# Designing a minibinder against a Stage 0 sporulation protein A homolog

The target is a Stage 0 sporulation protein A homolog from Bacillota: MLALICDDLAEDRRVLAEYCDRYGKEKKLKIQTLQYENAGALLQNKDVLKADILFLDIYMEGASGIDAAKILRGKGYKGTLIFTTTSREHYAEGFDLAAAHYLIKPISWEAFCKAAGRCNKITELEKKSIRVNIGRSELNVDVEGIRYIEVYGHKTIINTLRGEINVTQSLAALEQVLPRDSFLKCYRCFLINMNHVQRIEGDSFLMKDNREIPISRDNRVQIKSRYLDYMFSKMEEEKC

The starting binder has 66 residues: QEELSEEAREEFREFYREYKEYFDNGDPEEARELAEELKKELADLSNGEDREFFEEFANVMENIFR

A model of the two together, with the target as the first chain:
Amino acid sequence: MLALICDDLAEDRRVLAEYCDRYGKEKKLKIQTLQYENAGALLQNKDVLKADILFLDIYMEGASGIDAAKILRGKGYKGTLIFTTTSREHYAEGFDLAAAHYLIKPISWEAFCKAAGRCNKITELEKKSIRVNIGRSELNVDVEGIRYIEVYGHKTIINTLRGEINVTQSLAALEQVLPRDSFLKCYRCFLINMNHVQRIEGDSFLMKDNREIPISRDNRVQIKSRYLDYMFSKMEEEKC
Amino acid sequence: QEELSEEAREEFREFYREYKEYFDNGDPEEARELAEELKKELADLSNGEDREFFEEFANVMENIFR
């Protein structure tokens, strides 16, 4: 992912770049950073609209960060916007620009982590694998390789491309750590990965391994609509 | 893996946005009518590899209202 840092003070840019590097290492994400000392340099970047996150100092010599943000939003910037500032004076303007968060200088690691956690792209990338417990041991499971998770008796069983894994976590605990945009609780004992659905067959999901998983009668409309939204989102992602 | 033509994608976007607006605002009969209309447009738009995805999409939309 790409993070842009625009601040006229080199030390402030360095701190944010170090926090991005540390956050990426702790979350196992590759975060490339680019630094800009003023709004003019930032706005001359041909790829600025492709940035996933933008850290933008409000009070810079020359054009303000608020003015730069207005220009970028007007040009169609849809990435995460985080203002950095020594002052709370411009919070209302940040709300109008759909800023994800404000960081008050000096920026603590804890404040940085809270702001970064509001980035939708970081949230999606963090969910590439999950840690599960098999007895007293831990295992990292590739999220894309999970077909579905079933509760049978008191056992939680993760069905993967590489086989079944009997884990100690509950279905509810796994639901909390798995990506909500691709995983769907369609029945009280099943959490499915919608990327591994072949089609809807009547009132069931037919999985790509030919397992039929029932759709709850109580939430059937909502569950089917969620799958439809998933299909639409995948169509949009596959454009070149 | 079937890829939709760009023309079919754009037409789907337009119908899906409208369908979703009616669905979200609690007007299921208009959402159903749009789903049926989209299924007809599918029959007119595609004769090939994109048709299978487009038909499944429309069938899921229609299946919601059974």
């Amino acid at each position: 992912m790409l993070a842009l840092i625009c601040d006229d003070l080199a030390e402030d840019r360095r701190v944010l770049a170090e926090y991005c590097d540390r956050y990426g290492k702790e979350k196992k994400l590759k975060i490339q950073t680019l630094q800009y000392e003023n709004a003019g340099a930032l706005l001359q970047n041909k790829d600025v609209l492709k940035a996933d996150i933008l850290f933008l100092d409000i009070y810079m010599e020359g054009a303000s960060g608020i003015d730069a943000a207005k220009i970028l939003r007007g040009k169609g910037y849809k990435g995460t916007l985080i203002f950095t500032t020594t002052s709370r004076e411009h919070y209302a303007e940040g709300f109008d620009l759909a800023a994800a968060h404000y960081l008050i200088k000096p920026i603590s690691w804890e404040a940085f982590c809270k702001a970064a956690g509001r980035c939708n792209k970081i949230t999606e990338l963090e969910k590439k694998s999950i840690r599960v417990n098999i007895g007293r041991s831990e295992l990292n499971v590739d999220v894309e390789g999970i077909r579905y998770i079933e509760v049978y008796g008191h056992k939680t069983i993760i069905n993967t491309l590489r086989g079944e894994i009997n884990v100690t976590q509950s279905l509810a605990a796994l639901e909390q750590v798995l990506p909500r945009d691709s995983f769907l609780k369609c029945y009280r004992c099943f959490l499915i990965n919608m990327n591994h659905v072949q089609r809807i067959e009547g009132d069931s999901f037919l999985m790509k391994d030919n397992r039929e998983i029932p759709i709850s009668r109580d939430n059937r409309v909502q569950i089917k609509s969620r799958y439809l939204d998933y299909m639409f989102s995948k169509m949009e992602e596959e454009k070149c | 893996q079937e890829e939709l033509s760009e023309e079919a994608r754009e037409e789907f976007r337009e119908f899906y946005r409208e369908y979703k607006e009616y669905f979200d605002n609690g007007d299921p009969e208009e959402a159903r009518e749009l789903a049926e209309e989209l299924k007809k447009e599918l029959a007119d738009l595609s004769n090939g590899e994109d048709r299978e995805f487009f038909e499944e999409f429309a069938n899921v939309m229609e299946n919601i209202f059974r």

All structures and binding effects here are model predictions, so experiments might show something different.

Mutant 1. The starting binder is our reference, the best design so far, and receives L4I, R9N and Y16E in helix 1. Its Leu4 rests on target Met235, Arg9 hydrogen-bonds to that methionine's backbone, and Tyr16 lies against Leu228 and Phe232 while hydrogen-bonding to Asp229. Under these substitutions, the interface is predicted to become far weaker. No reliable bound structure emerges. Trading an aromatic ring for a negative charge beside Asp229 is a plausible cause, though any of the three could contribute.

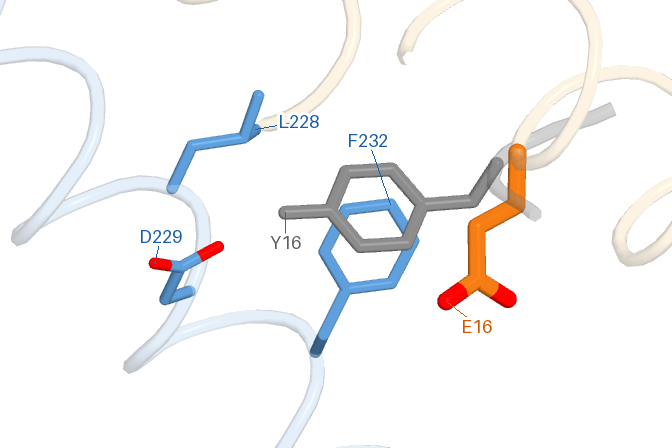
Y16E beside target Leu228, Asp229 and Phe232, with the old side chain gray, the new one orange and target residues blue. Throughout, dashed lines are the polar contacts of just the one model drawn; the text goes by what most predictions agree on, which may be fewer bonds.

Mutant 2. F57H changes a helix 3 phenylalanine that sits against the target's Leu228, Met231 and Phe232. For this variant, we'd expect binding to be much weaker than the reference's. The model cannot place the binder with confidence. Histidine keeps a ring, but a smaller, polar one that probably suits this oily patch poorly.

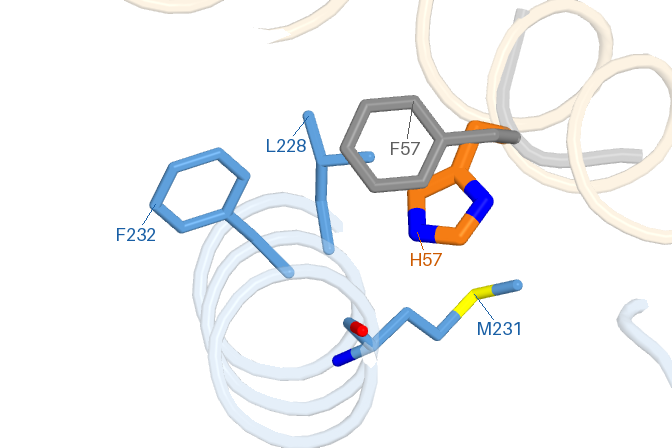
F57H with target Leu228, Met231 and Phe232.

Mutant 3. E3N removes a charge near the binder's N-terminus, where Glu3 has no lasting contact with the target. Once it is made, the predicted interaction is essentially preserved. Asn3 also stays clear of the target, which likely explains the indifference. The reference keeps Glu3.

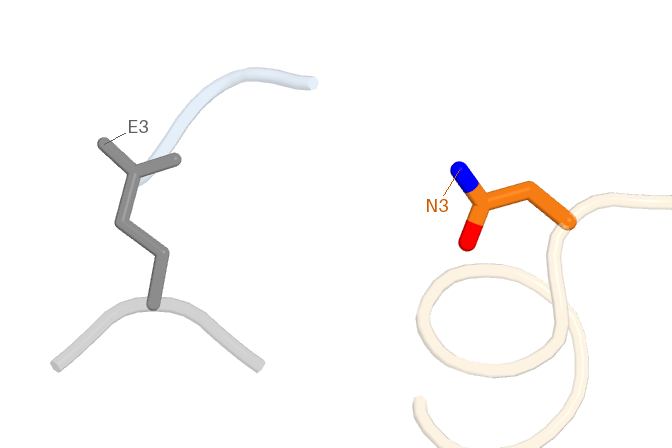
E3N, with no target residue close enough to draw.

Mutant 4. R9M replaces the helix 1 arginine that hydrogen-bonds to the backbone of target Met235. Computationally, this binder compares favorably with the reference. Met9 gives up the hydrogen bond and settles against Met235, Glu236 and Lys239. Its flexible, nonpolar chain can cover the hydrocarbon parts of those residues, and removing a positive charge near Lys239 may also help. This mutant becomes the reference.

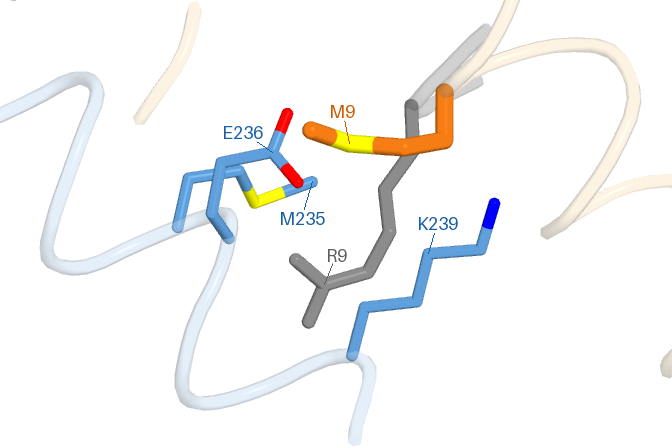
R9M with target Met235, Glu236 and Lys239.

Mutant 5. E2K, E6Q and N63Q come together. Binder Glu2 and Glu6 make no steady target contact, while Asn63, in helix 3, leans on target Lys224 and hydrogen-bonds to both it and the Gly202 backbone. When the trio is modeled, the complex is about as stable as before. Gln63 retains only the hydrogen bond to Lys224, binder Val60 picks up packing against that lysine, and positions 2 and 6 remain uninvolved. These small shifts may offset one another, and none of the substitutions is kept.

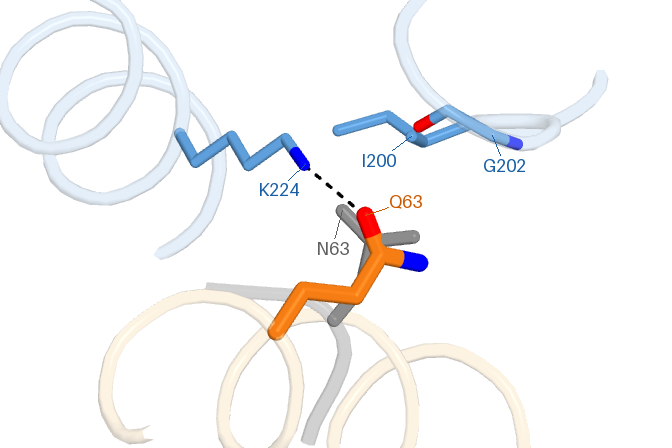
N63Q with target Ile200, Gly202 and Lys224.

Mutant 6. R13A trims a helix 1 arginine that touches target Phe232 and forms a salt bridge with Glu236. Under R13A, the predicted interface becomes neither stronger nor weaker. Ala13 still reaches Phe232, but the salt bridge is gone. Nearby, binder Tyr16 and Lys20 add contacts with Asp229, while Tyr19 leaves Leu228. The bridge seems dispensable, perhaps because water competes for such charged partners. Arg13 stays in the reference.

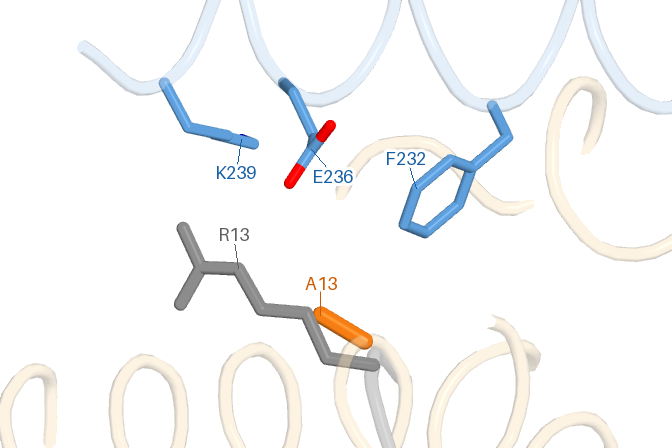
R13A with target Phe232, Glu236 and Lys239.

Mutant 7. F57V puts a small, branched side chain in place of the binder ring that meets target Leu228, Met231 and Phe232. Here we'd expect binding to fall far below the reference's. There is no dependable placement of the binder. Valine is nonpolar, so being oily is evidently not enough: the patch probably needs phenylalanine's reach and flat face too.

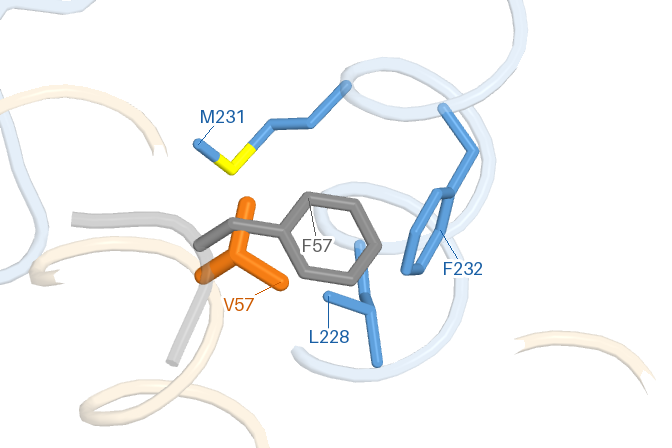
F57V with target Leu228, Met231 and Phe232.

Mutant 8. This one combines E6L, Y16W and E56D. Binder Glu6 is free of the target, and Tyr16 contacts Leu228, Asp229 and Phe232. Glu56, in helix 3, lies along target Arg199 and Met231 and hydrogen-bonds to the Ile200 backbone. Once all three are made, the modeled interaction is badly undermined. Leu6 finds no partner, Trp16 touches the same residues but loses the hydrogen bond to Asp229, and the shorter Asp56 only grazes Met231. The lost polar contacts and reduced reach may both matter, but their effects cannot be separated.

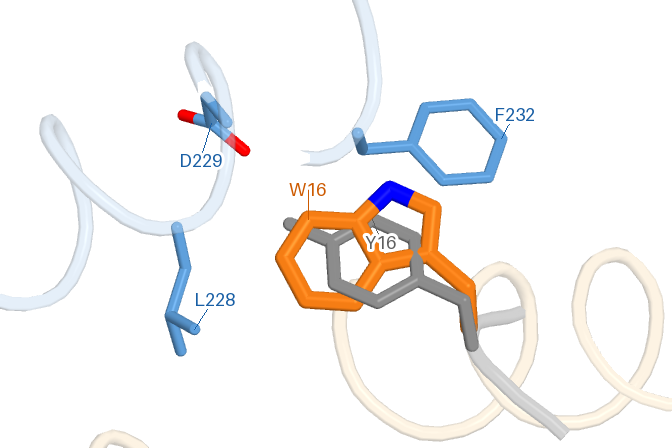
Y16W with target Leu228, Asp229 and Phe232.

Mutant 9. R66Q neutralizes the binder's last side chain, which has no consistent target contact. Computationally, the mutant binds comparably to the reference. Gln66 is just as detached, and although binder Met9 slips off Lys239, that contact appears to matter little. The substitution is not carried forward.

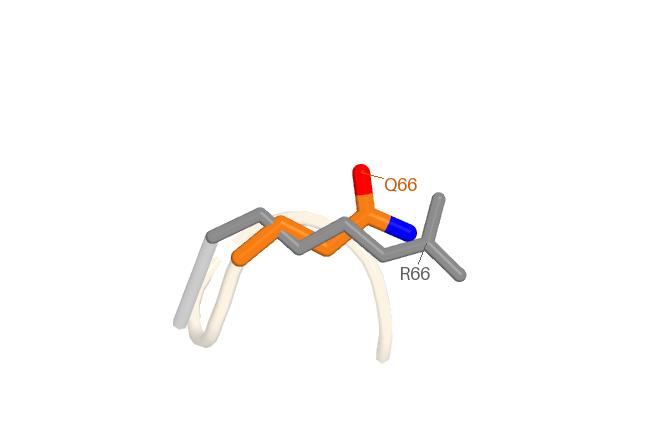
R66Q, with no target residue within drawing range.

Mutant 10. E2R, F57W and I64T span the binder. Glu2 makes no stable contact, Phe57 occupies the target's Leu228, Met231 and Phe232 patch, and Ile64, in the loop after helix 3, rests on Lys224 and Ser225. When these are modeled, the complex is severely destabilized. No trustworthy arrangement of the two proteins is found. Tryptophan may be too bulky for the patch and threonine too polar for position 64, though neither is tested alone.

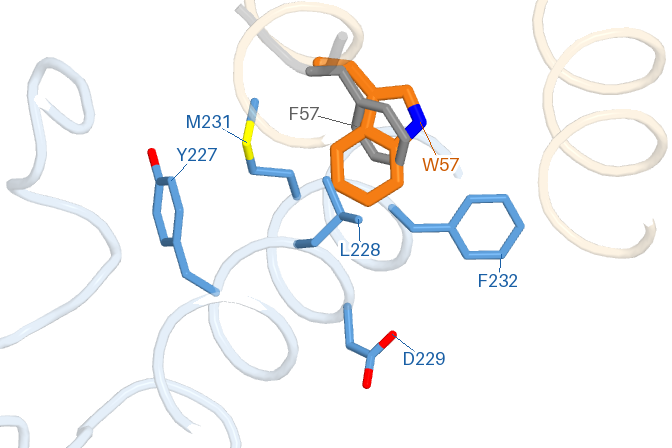
F57W laid onto the reference pose, with target Tyr227, Leu228, Asp229, Met231 and Phe232.

Mutant 11. R13K keeps the positive charge of the binder arginine that contacts target Phe232 and pairs with Glu236. Under R13K, the interface is predicted to stay about as strong. Lys13 touches Phe232 without forming the salt bridge, and binder Asn59 gains a hydrogen bond to the Ile200 backbone. As with alanine, losing the bridge seems to cost little. The reference is unchanged.

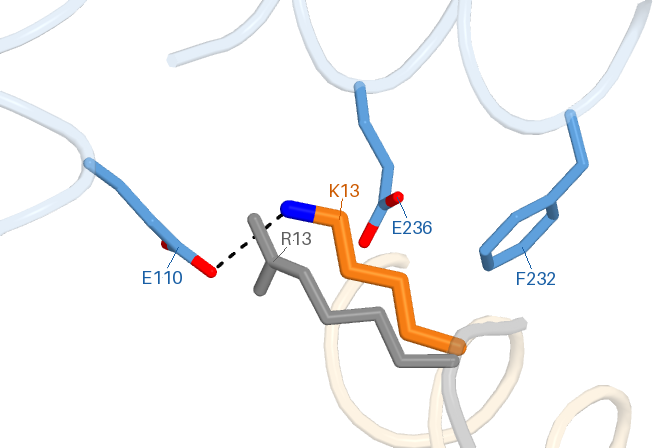
R13K with target Glu110, Phe232 and Glu236.

Mutant 12. F23Y, F53Y and E56Y introduce three tyrosines. Binder Phe23, in helix 1, covers target Val221 and Ser225, and Phe53, in helix 3, covers Met231 and Met235. Glu56 meets Arg199, Met231 and the Ile200 backbone. For this mutant, we'd expect far weaker binding than the reference's. Its position on the target is left uncertain. The added hydroxyls might be buried without partners, or a ring at 56 might crowd the target.

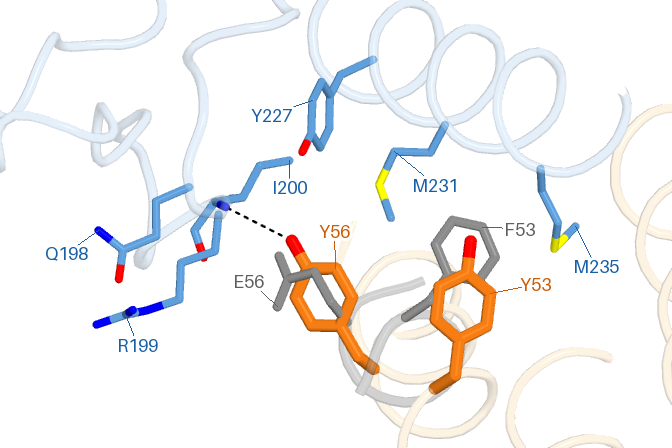
E56Y and F53Y with target Gln198, Arg199, Ile200, Tyr227, Met231 and Met235.

Mutant 13. Next come K20G, F23L and V60T. Binder Lys20, in helix 1, hydrogen-bonds to target Ser225, Phe23 lies on Val221 and Ser225, and Val60, in helix 3, nestles against Ile200, Tyr227 and Leu228. Once these are made, the predicted interaction is greatly weakened. Gly20 loses contact, Leu23 merely brushes Ser225, and Thr60 touches Leu228 and Met231 but neither Ile200 nor Tyr227. Binder Phe12 also leaves Met235, and Glu56 leaves Arg199 and Ile200. Smaller or more polar side chains probably loosen the fit together, and glycine may destabilize the helix.

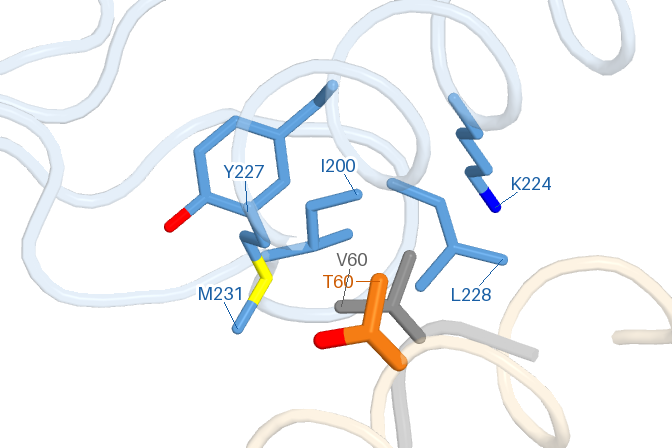
V60T with target Ile200, Lys224, Tyr227, Leu228 and Met231.

Mutant 14. E56W alone replaces the binder glutamate that runs along target Arg199 and Met231 and hydrogen-bonds to the Ile200 backbone. Computationally, this binder compares very unfavorably with the reference. No convincing complex forms. A large, rigid ring probably cannot fit where a slender, polar chain does, and it gives up the negative charge near Arg199.

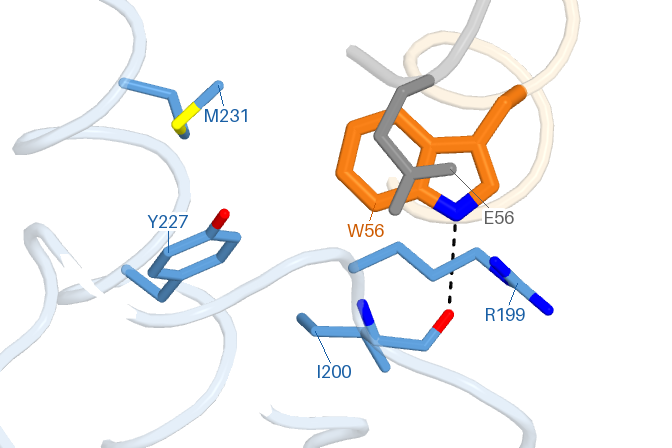
E56W with target Arg199, Ile200, Tyr227 and Met231.

Mutant 15. E6T, Y16Q and F57W change the binder's noncontacting Glu6 and two rings that share target Leu228 and Phe232. Tyr16 also hydrogen-bonds to Asp229, and Phe57 also touches Met231. When the set is modeled, the complex is strongly destabilized. The binder adopts a different pose, with Thr6 still free and Gln16 touching only Phe232. Trp57 now lies against Met231, Lys234, Met235 and Glu238, hydrogen-bonding to the last. Both positions have left Leu228, suggesting that the new contacts are a poor replacement for the original fit.

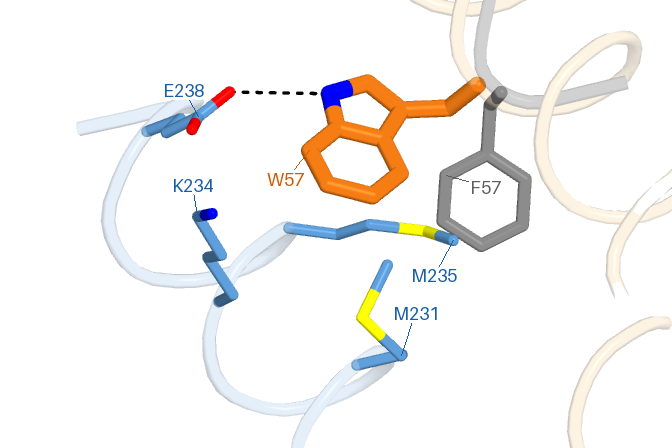
F57W with target Met231, Lys234, Met235 and Glu238.

Mutant 16. A31I, V60L and I64V are all nonpolar swaps. Binder Ala31, in helix 2, has no regular target contact, Val60 meets Ile200, Tyr227 and Leu228, and Ile64 meets Lys224 and Ser225. Under these substitutions, the interface is predicted to become far stronger. Leu60 keeps its predecessor's partners and adds Lys224, Val64 adds Leu228, and Ile31 stays off the target. Elsewhere, binder Phe65 reaches Val221, Tyr19 hydrogen-bonds to Ser225, and Tyr16 shifts its packing from Leu228 to Asp229, while Glu56 loses its hydrogen bond to Ile200. A longer side chain at 60 and a shorter one at 64 may seat the binder more snugly, though Ile31 could help through the fold and no substitution can be credited alone. All three are kept.

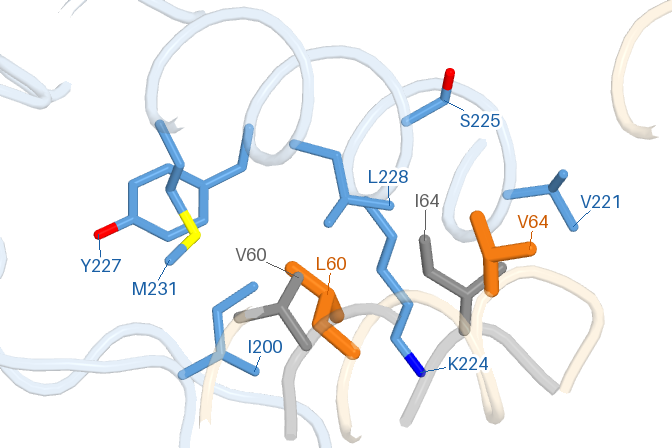
V60L and I64V with target Ile200, Val221, Lys224, Ser225, Tyr227, Leu228 and Met231.

Mutant 16 is the best design overall, carrying R9M, A31I, V60L and I64V, and is predicted to bind far better than the starting binder: QEELSEEAMEEFREFYREYKEYFDNGDPEEIRELAEELKKELADLSNGEDREFFEEFANLMENVFR

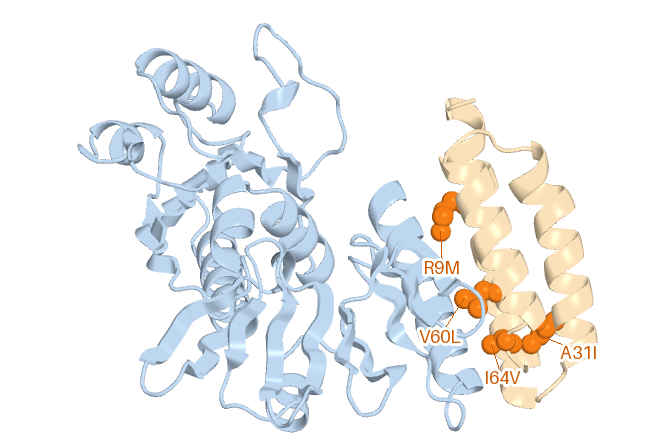
The final complex, with the target pale blue, the binder pale orange and side chains that differ from the start as orange spheres.

For this target, the predictions favor close nonpolar coverage of the helical face running from Val221 to Lys239, plus the neighboring strand at Arg199 and Ile200. Binder position 57 wants phenylalanine against Leu228, Met231 and Phe232, with Phe12 and Phe53 covering Met235 nearby. Methionine is favored at 9, and leucine at 60 with valine at 64 does well alongside Ile31. Glutamate is the safest choice at 56. Tyr16, which both packs and hydrogen-bonds, and Lys20 and Phe23 look worth keeping, although they change only in combinations.

The predictions argue against polar, smaller or bulkier replacements for Phe57, large rings at 56, and trimming several contacting side chains at once. The binder's termini and the salt bridge from Arg13 are forgiving, but the changes tried there bring no predicted gain.